# Fitting a helical minibinder to the wall of a β-barrel

A β-barrel wall is an awkward surface to grip. Its strands spend most of their backbone hydrogen bonds on one another, leaving a binder to work with a curved sheet of side chains and the adjoining loops. Here the target is an outer membrane protein β-barrel domain from Shewanella, and the site mixes leucines, valines and aromatic rings with serines and acidic residues. The binder has to bury the greasy parts without stranding the polar ones.

Target sequence: MIKGKAGIAAITCGMYLLVNIANATETKGMYVGLGVSRINVELSVDNLGSVDISNNMLGILLGYQFNDYFSVEARGYSNLSDEDIGGVNVEVDHQFNALIRGGYLIAQYFKPYVLFGYGTSKLSVSGLSESDEDIVYGLGLSVNDGRPLHLEVEWQKSYDNKFDGYGLEADSFQANLVYYF

Starting binder, 73 residues: SNPDAERAAKEQELENNFKLLIALVFFIRFAERKLKATDDKDEKKRYRKKIKAGEERAAAVEARMDELEAELN

Computed backbone of the complex, before any changes:
Amino acid sequence: MIKGKAGIAAITCGMYLLVNIANATETKGMYVGLGVSRINVELSVDNLGSVDISNNMLGILLGYQFNDYFSVEARGYSNLSDEDIGGVNVEVDHQFNALIRGGYLIAQYFKPYVLFGYGTSKLSVSGLSESDEDIVYGLGLSVNDGRPLHLEVEWQKSYDNKFDGYGLEADSFQANLVYYF
Amino acid sequence: SNPDAERAAKEQELENNFKLLIALVFFIRFAERKLKATDDKDEKKRYRKKIKAGEERAAAVEARMDELEAELN
Repeated sequence: MIKGKAGIAAITCGMYLLVNIANATETKGMYVGLGVSRINVELSVDNLGSVDISNNMLGILLGYQFNDYFSVEARGYSNLSDEDIGGVNVEVDHQFNALIRGGYLIAQYFKPYVLFGYGTSKLSVSGLSESDEDIVYGLGLSVNDGRPLHLEVEWQKSYDNKFDGYGLEADSFQANLVYYF
Repeated sequence: SNPDAERAAKEQELENNFKLLIALVFFIRFAERKLKATDDKDEKKRYRKKIKAGEERAAAVEARMDELEAELN
């Protein structure tokens, strides 16, 4: 339904084109999800070495699927790891992401997808913490059986930055359960 | 006690402390970069405090590493 002036008409026209191309719509609207992820963080210091840390995270996903192909999504992750002990740990305390997802349904049941967005991550080292922001990107596979509950497996990179011989890289694998309203 | 198992445990602790030291050095350098990049008086104070705390913890890790190295020789 077209309403308003030329700017709204241009947006509406683009949406009509996307809908017509995706005539076999499978899932639209709001969705929520829960995910578990294993985030791997590599810290590097030139001339000293590198360290790899892994943490388990619990995630909540909230999004909106506009058409067969594209959605927007917000995610929040919190650390589930109980790895205090004797030594001080390196931990990812939390992450928050805003994403766009694009996917294509294959054979009614399998939807490979990619994601792009922006997020913030908080890292603690020996009880000291600091946050930073970066782009987020990844890919995954959503599997469904025609019901509103979908299972996803996904890889993403949520931080990748180097400066003055120091670097930090964070990527994760996760499994999501996603419910479409 | 089993001397071989005890030595292996100390070698593992030494390795873990070295990894922690790498992470602390990274954290200190990151905080120093942020300190130089900001003009906000409150942020500078926050980063200086974090740098000082990081240096203190790195020194403690180095001291523990020195103890372990002495015990292994």

The binder's first helix supplies most of the interface, while its second reaches the target's Ser126 to Glu130 stretch. Each round tests one change against the incumbent, the best design so far. All structures and binding effects here are computed estimates and still need testing at the bench.

## Phe30→Leu

The binder's Phe30, on the first helix, lies against the target's Glu130, Asp132 and Phe163. Changing it to leucine likely disfavors complex formation. Of those partners, Leu30 keeps only Glu130, and the salt bridge from binder Arg46 to that glutamate disappears. Leucine probably lacks the breadth to span this patch and meet the target's ring.

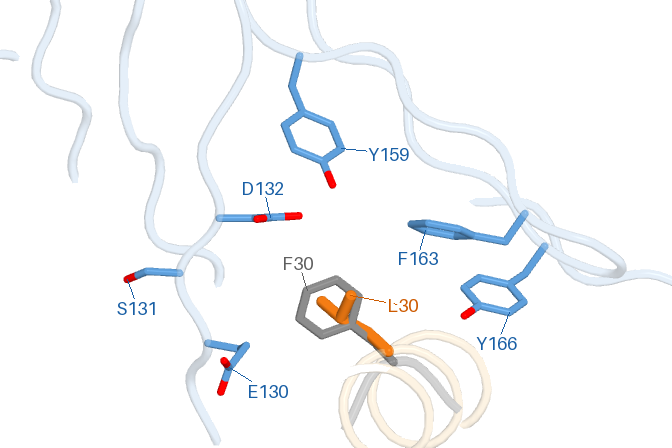
Phe30→Leu beside target Glu130, Asp132 and Phe163, with the old side chain gray, the new one orange and target residues blue. Each close-up shows one of several predicted models, with close polar atoms joined by dashes; the text goes by what most predictions agree on, which may be fewer bonds.

## Leu20→Ile

Binder Leu20, earlier on the same helix, only grazes the target's Val125 and loop residue Ser126. Our model suggests that isoleucine here hinders recognition of the target. Ile20 meets target Val88 instead, and the binder's Arg46 bridge is again lost. Rearranging hydrocarbon may offer little beside loops with exposed polar groups.

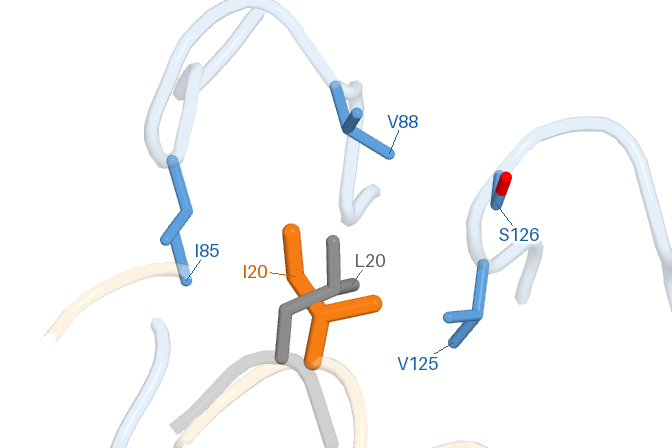
Leu20→Ile with target Ile85, Val88, Val125 and Ser126.

## Phe27→Trp

Phe27, in the middle of the binder's contact face, covers target Val125, Leu128, Ser129 and Glu130. In this model, tryptophan appears to leave the binder no better or worse at binding, so the incumbent stays. Trp27 retains only Leu128, which may be the contact that matters. The Arg46 bridge goes here too, so its loss alone is a poor explanation for the earlier declines.

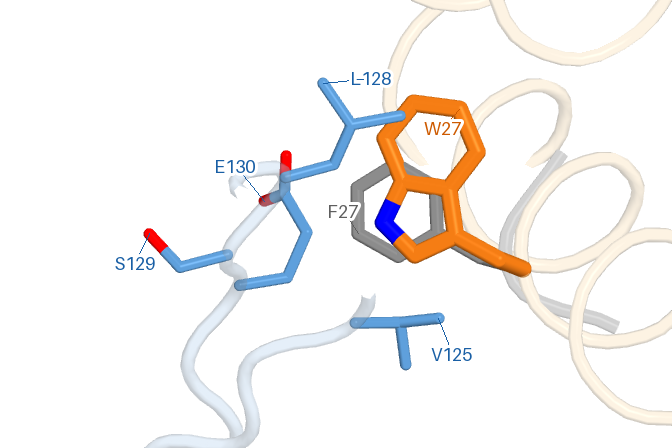
Phe27→Trp with target Val125, Leu128, Ser129 and Glu130.

## Leu20→Val

Valine shortens the binder's Leu20, with its glancing contact to target Val125 and Ser126. When it is introduced into the incumbent, predicted binding declines. Val20 touches target Ile85 and Val88, while binder Arg46 and Tyr47 lose their polar bonds to target Glu130. As with isoleucine, new greasy contact at this spot seems insufficient.

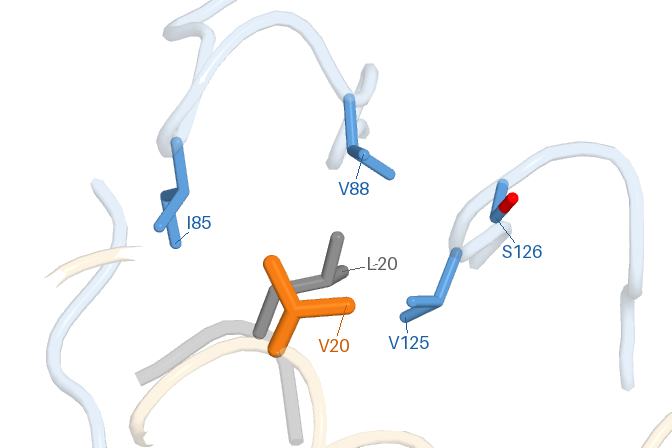
Leu20→Val with target Ile85, Val88, Val125 and Ser126.

## Lys19→Val

Binder Lys19 rests against Val51 on a target strand. The expected effect of valine on affinity is detrimental. Val19 keeps Val51 and adds target Ile53, but binder Phe18, Ile22 and Val25 lose contact with target Leu48, Gly49 and Val45, respectively. A short, branched side chain may seat this stretch of helix less well than a long, flexible one.

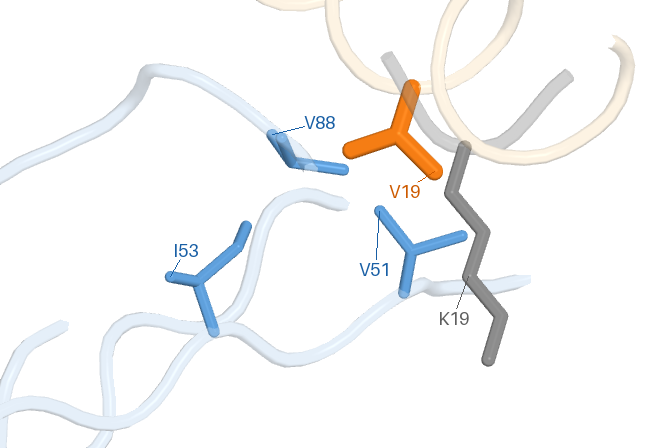
Lys19→Val with target Val51, Ile53 and Val88.

## Ala23→Val

The binder's Ala23 points its methyl group at target Val125. Valine here likely leaves complex formation unaffected and is not kept. Val23 adds target Val51, while binder Leu24 slips off Val125. The position seems to absorb a little extra bulk by trading contacts.

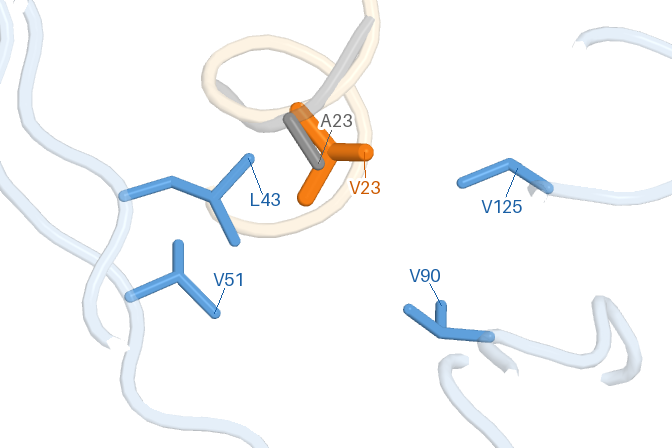
Ala23→Val with target Leu43, Val51, Val90 and Val125.

## Phe27→Leu

Leucine takes the ring away from binder Phe27, which spans target Val125 and Leu128 through Glu130. Our model suggests that this has little effect on recognition, and phenylalanine stays. Leu27 holds Leu128 and Glu130. Taken with tryptophan, this implies that a sizeable hydrophobic group against Leu128 suffices, aromatic or not.

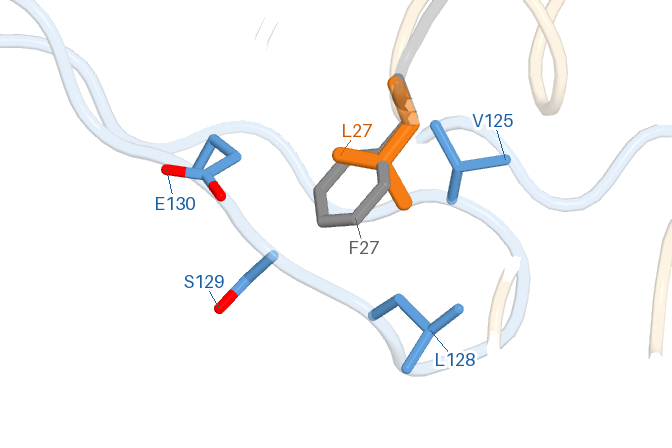
Phe27→Leu with target Val125, Leu128, Ser129 and Glu130.

## Phe26→Met

Binder Phe26 sits among the target's Leu43, Phe163, Tyr166, Gly167 and Leu168. In this model, methionine appears to leave the binder worse at binding. Met26 picks up target Val45 but gives up Phe163 and Leu168. A flat, rigid ring probably fills the space over the glycine and between these larger residues better than a slender chain.

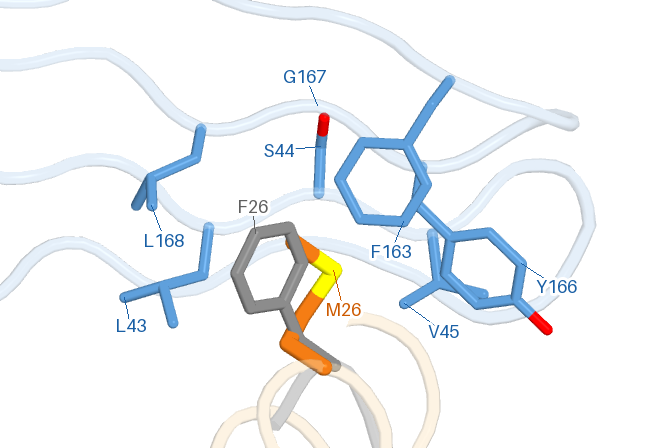
Phe26→Met with target Leu43, Val45, Phe163, Tyr166, Gly167 and Leu168.

## Ala31→Leu

Ala31, on the binder's first helix, makes no consistent contact with the target. With leucine in its place, predicted binding improves, and this design becomes the incumbent. Leu31 reaches target Glu130. Binder Lys34 now also leans on Glu130 and hydrogen-bonds to the backbone of target Ser131, while binder Arg29 gains a salt bridge to target Asp164. Although binder Tyr47 loses its hydrogen bond to Glu130, leucine plausibly fills an empty edge, covering the glutamate's methylenes and steadying the neighboring lysine.

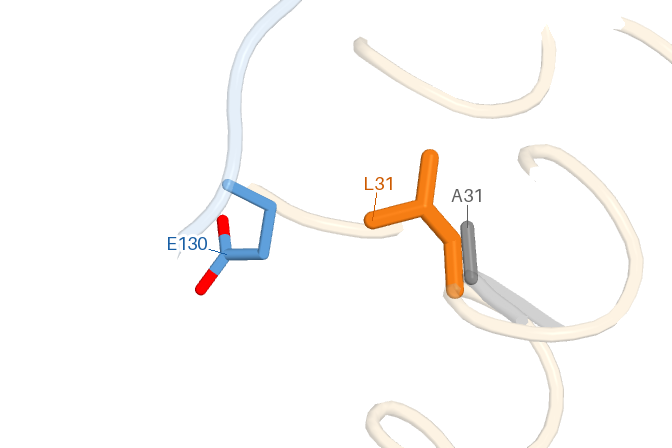
Ala31→Leu with target Glu130.

## Leu20→Phe

In the incumbent, which now carries Leu31, binder Leu20 brushes target Asn89, Val125 and Ser126. The computed effect of phenylalanine on affinity is detrimental. Phe20 makes firmer contact with target Val88, Val125 and Ser126, but the binder's Arg29 bridge to Asp164 is lost. The ring may cover polar loop groups without giving them hydrogen-bond partners.

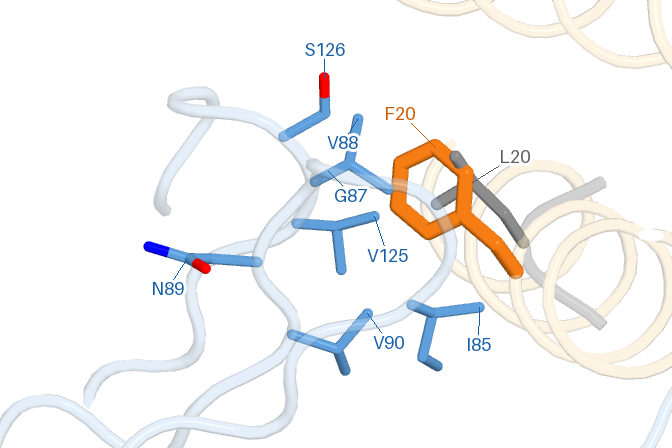
Leu20→Phe with target Val88, Asn89, Val125 and Ser126.

## Ala23→Leu

Binder Ala23 is now just within reach of target Leu43, Val51, Val90 and Val125. Leucine here likely disfavors complex formation, and strongly. Leu23 presses against Leu43 and Val51, while binder Ile22, Val25 and Phe27 lose target Ser50, Val45 and Val125, respectively. The longer side chain seems to prop the helix off the wall in a way that valine does not.

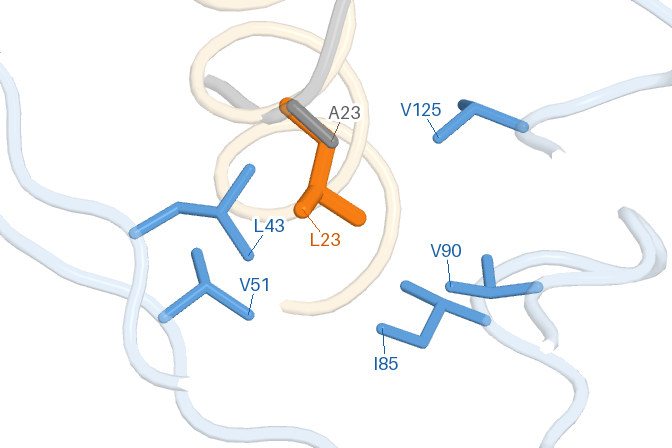
Ala23→Leu with target Leu43, Val51, Ile85, Val90 and Val125.

## Ala23→Met

Methionine puts a long but flexible chain at binder Ala23, facing the same loosely touched cluster of target leucine and valines. Our model suggests that it severely hinders recognition. Met23 contacts target Leu43, Val51, Ile53, Val88, Val90 and Val125, and the binder's other contacts survive. These contacts do not explain the drop, though crowding would fit both this result and leucine's.

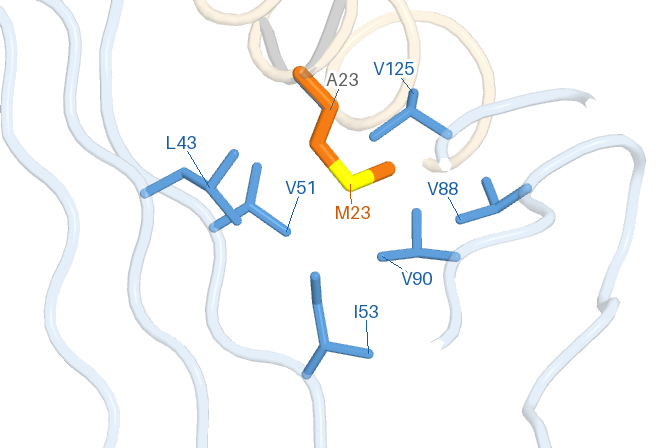
Ala23→Met with target Leu43, Val51, Ile53, Val88, Val90 and Val125.

## Leu20→Gln

Glutamine replaces binder Leu20, still only lightly in touch with target Asn89, Val125 and Ser126. In this model, the change appears to leave the binder better at binding, and it joins Leu31 in the incumbent. Gln20 lies along target Val88 and Asn89, hydrogen-bonding to the Asn89 backbone and to Ser126. Its amide thus links neighboring loops, which probably explains why it gains where isoleucine, valine and phenylalanine lose.

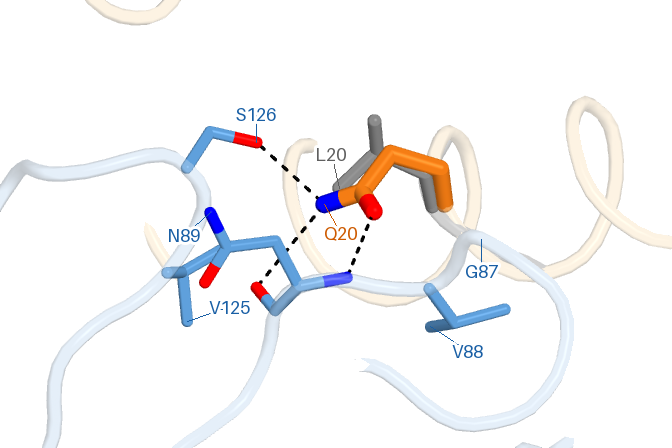
Leu20→Gln with target Val88, Asn89, Val125 and Ser126.

## Phe18→Pro

Binder Phe18 rests on target Leu48 at the edge of the site. When proline is introduced there, predicted binding declines. Pro18 has no stable target contact. Besides uncovering Leu48, proline lacks a backbone NH and may distort the helix; this round cannot separate the two effects.

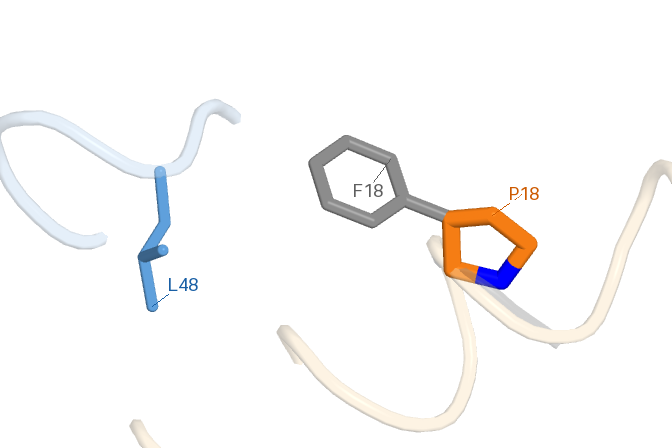
Phe18→Pro with target Leu48.

## Lys19→Arg

In the incumbent, binder Lys19 lies across target Val51 and Val88. Little effect on affinity is expected from arginine, and lysine stays. Arg19 keeps both contacts and hydrogen-bonds to the backbones of target Asp52 and Gly86, but binder Phe26 and Phe30 lose target Phe163. The gains and losses may cancel, with either long basic side chain serving better than valine.

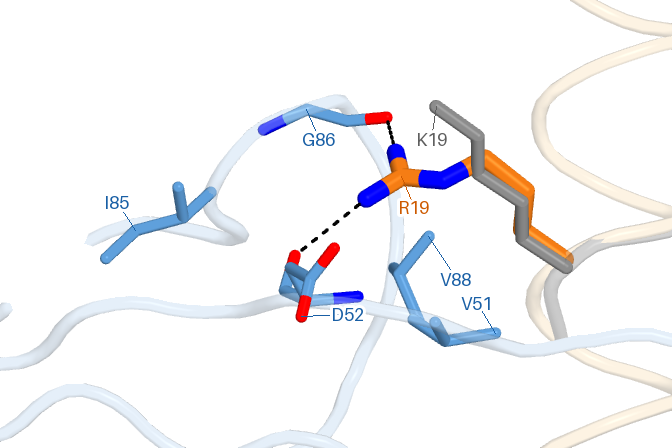
Lys19→Arg with target Val51, Asp52, Gly86 and Val88.

## What this target wants from a binder

The best design combines Ala31→Leu and Leu20→Gln. It is predicted to bind far better than the starting design, with a confidently modelled interface.

Final binder: SNPDAERAAKEQELENNFKQLIALVFFIRFLERKLKATDDKDEKKRYRKKIKAGEERAAAVEARMDELEAELN

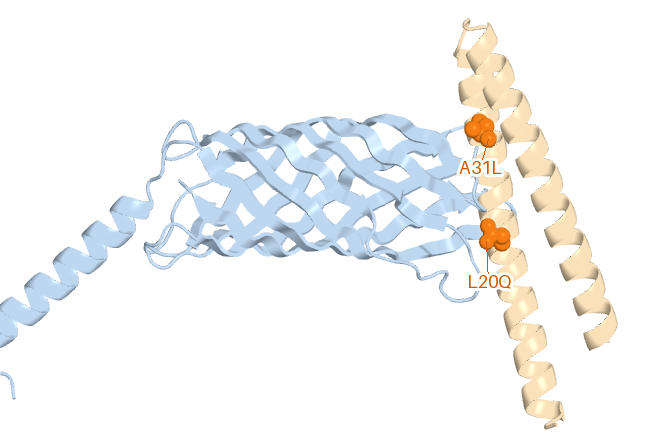
The final complex, with the target pale blue, the binder pale orange and the changed side chains, Gln20 and Leu31, as orange spheres.

The predictions favor a hydrophobic helical face with polar groups at its margins. On the binder, Phe26 and Phe30 are best left aromatic, flanking target Phe163. Phe18, Ile22 and Val25 cover the target strand around Leu48. Binder position 27 accepts several large hydrophobic side chains against target Leu128, and position 31 prefers leucine to alanine beside target Glu130.

At the margins, the predictions favor glutamine at binder position 20, bonding to the target's loops, and a long basic residue at 19. Binder Lys34, Arg46 and Lys50 pair with target Asp132 and Glu130, and binder Arg57 reaches the target's Ser126 backbone, although none of these binder residues is varied here.

The changes to avoid, by these predictions, are purely hydrophobic replacements at binder position 20, valine at 19, proline at 18 and, above all, long side chains at 23, where alanine or valine suits the space. Added contact is no guarantee of better predicted binding: the side chain has to match both the room available and the polarity around it.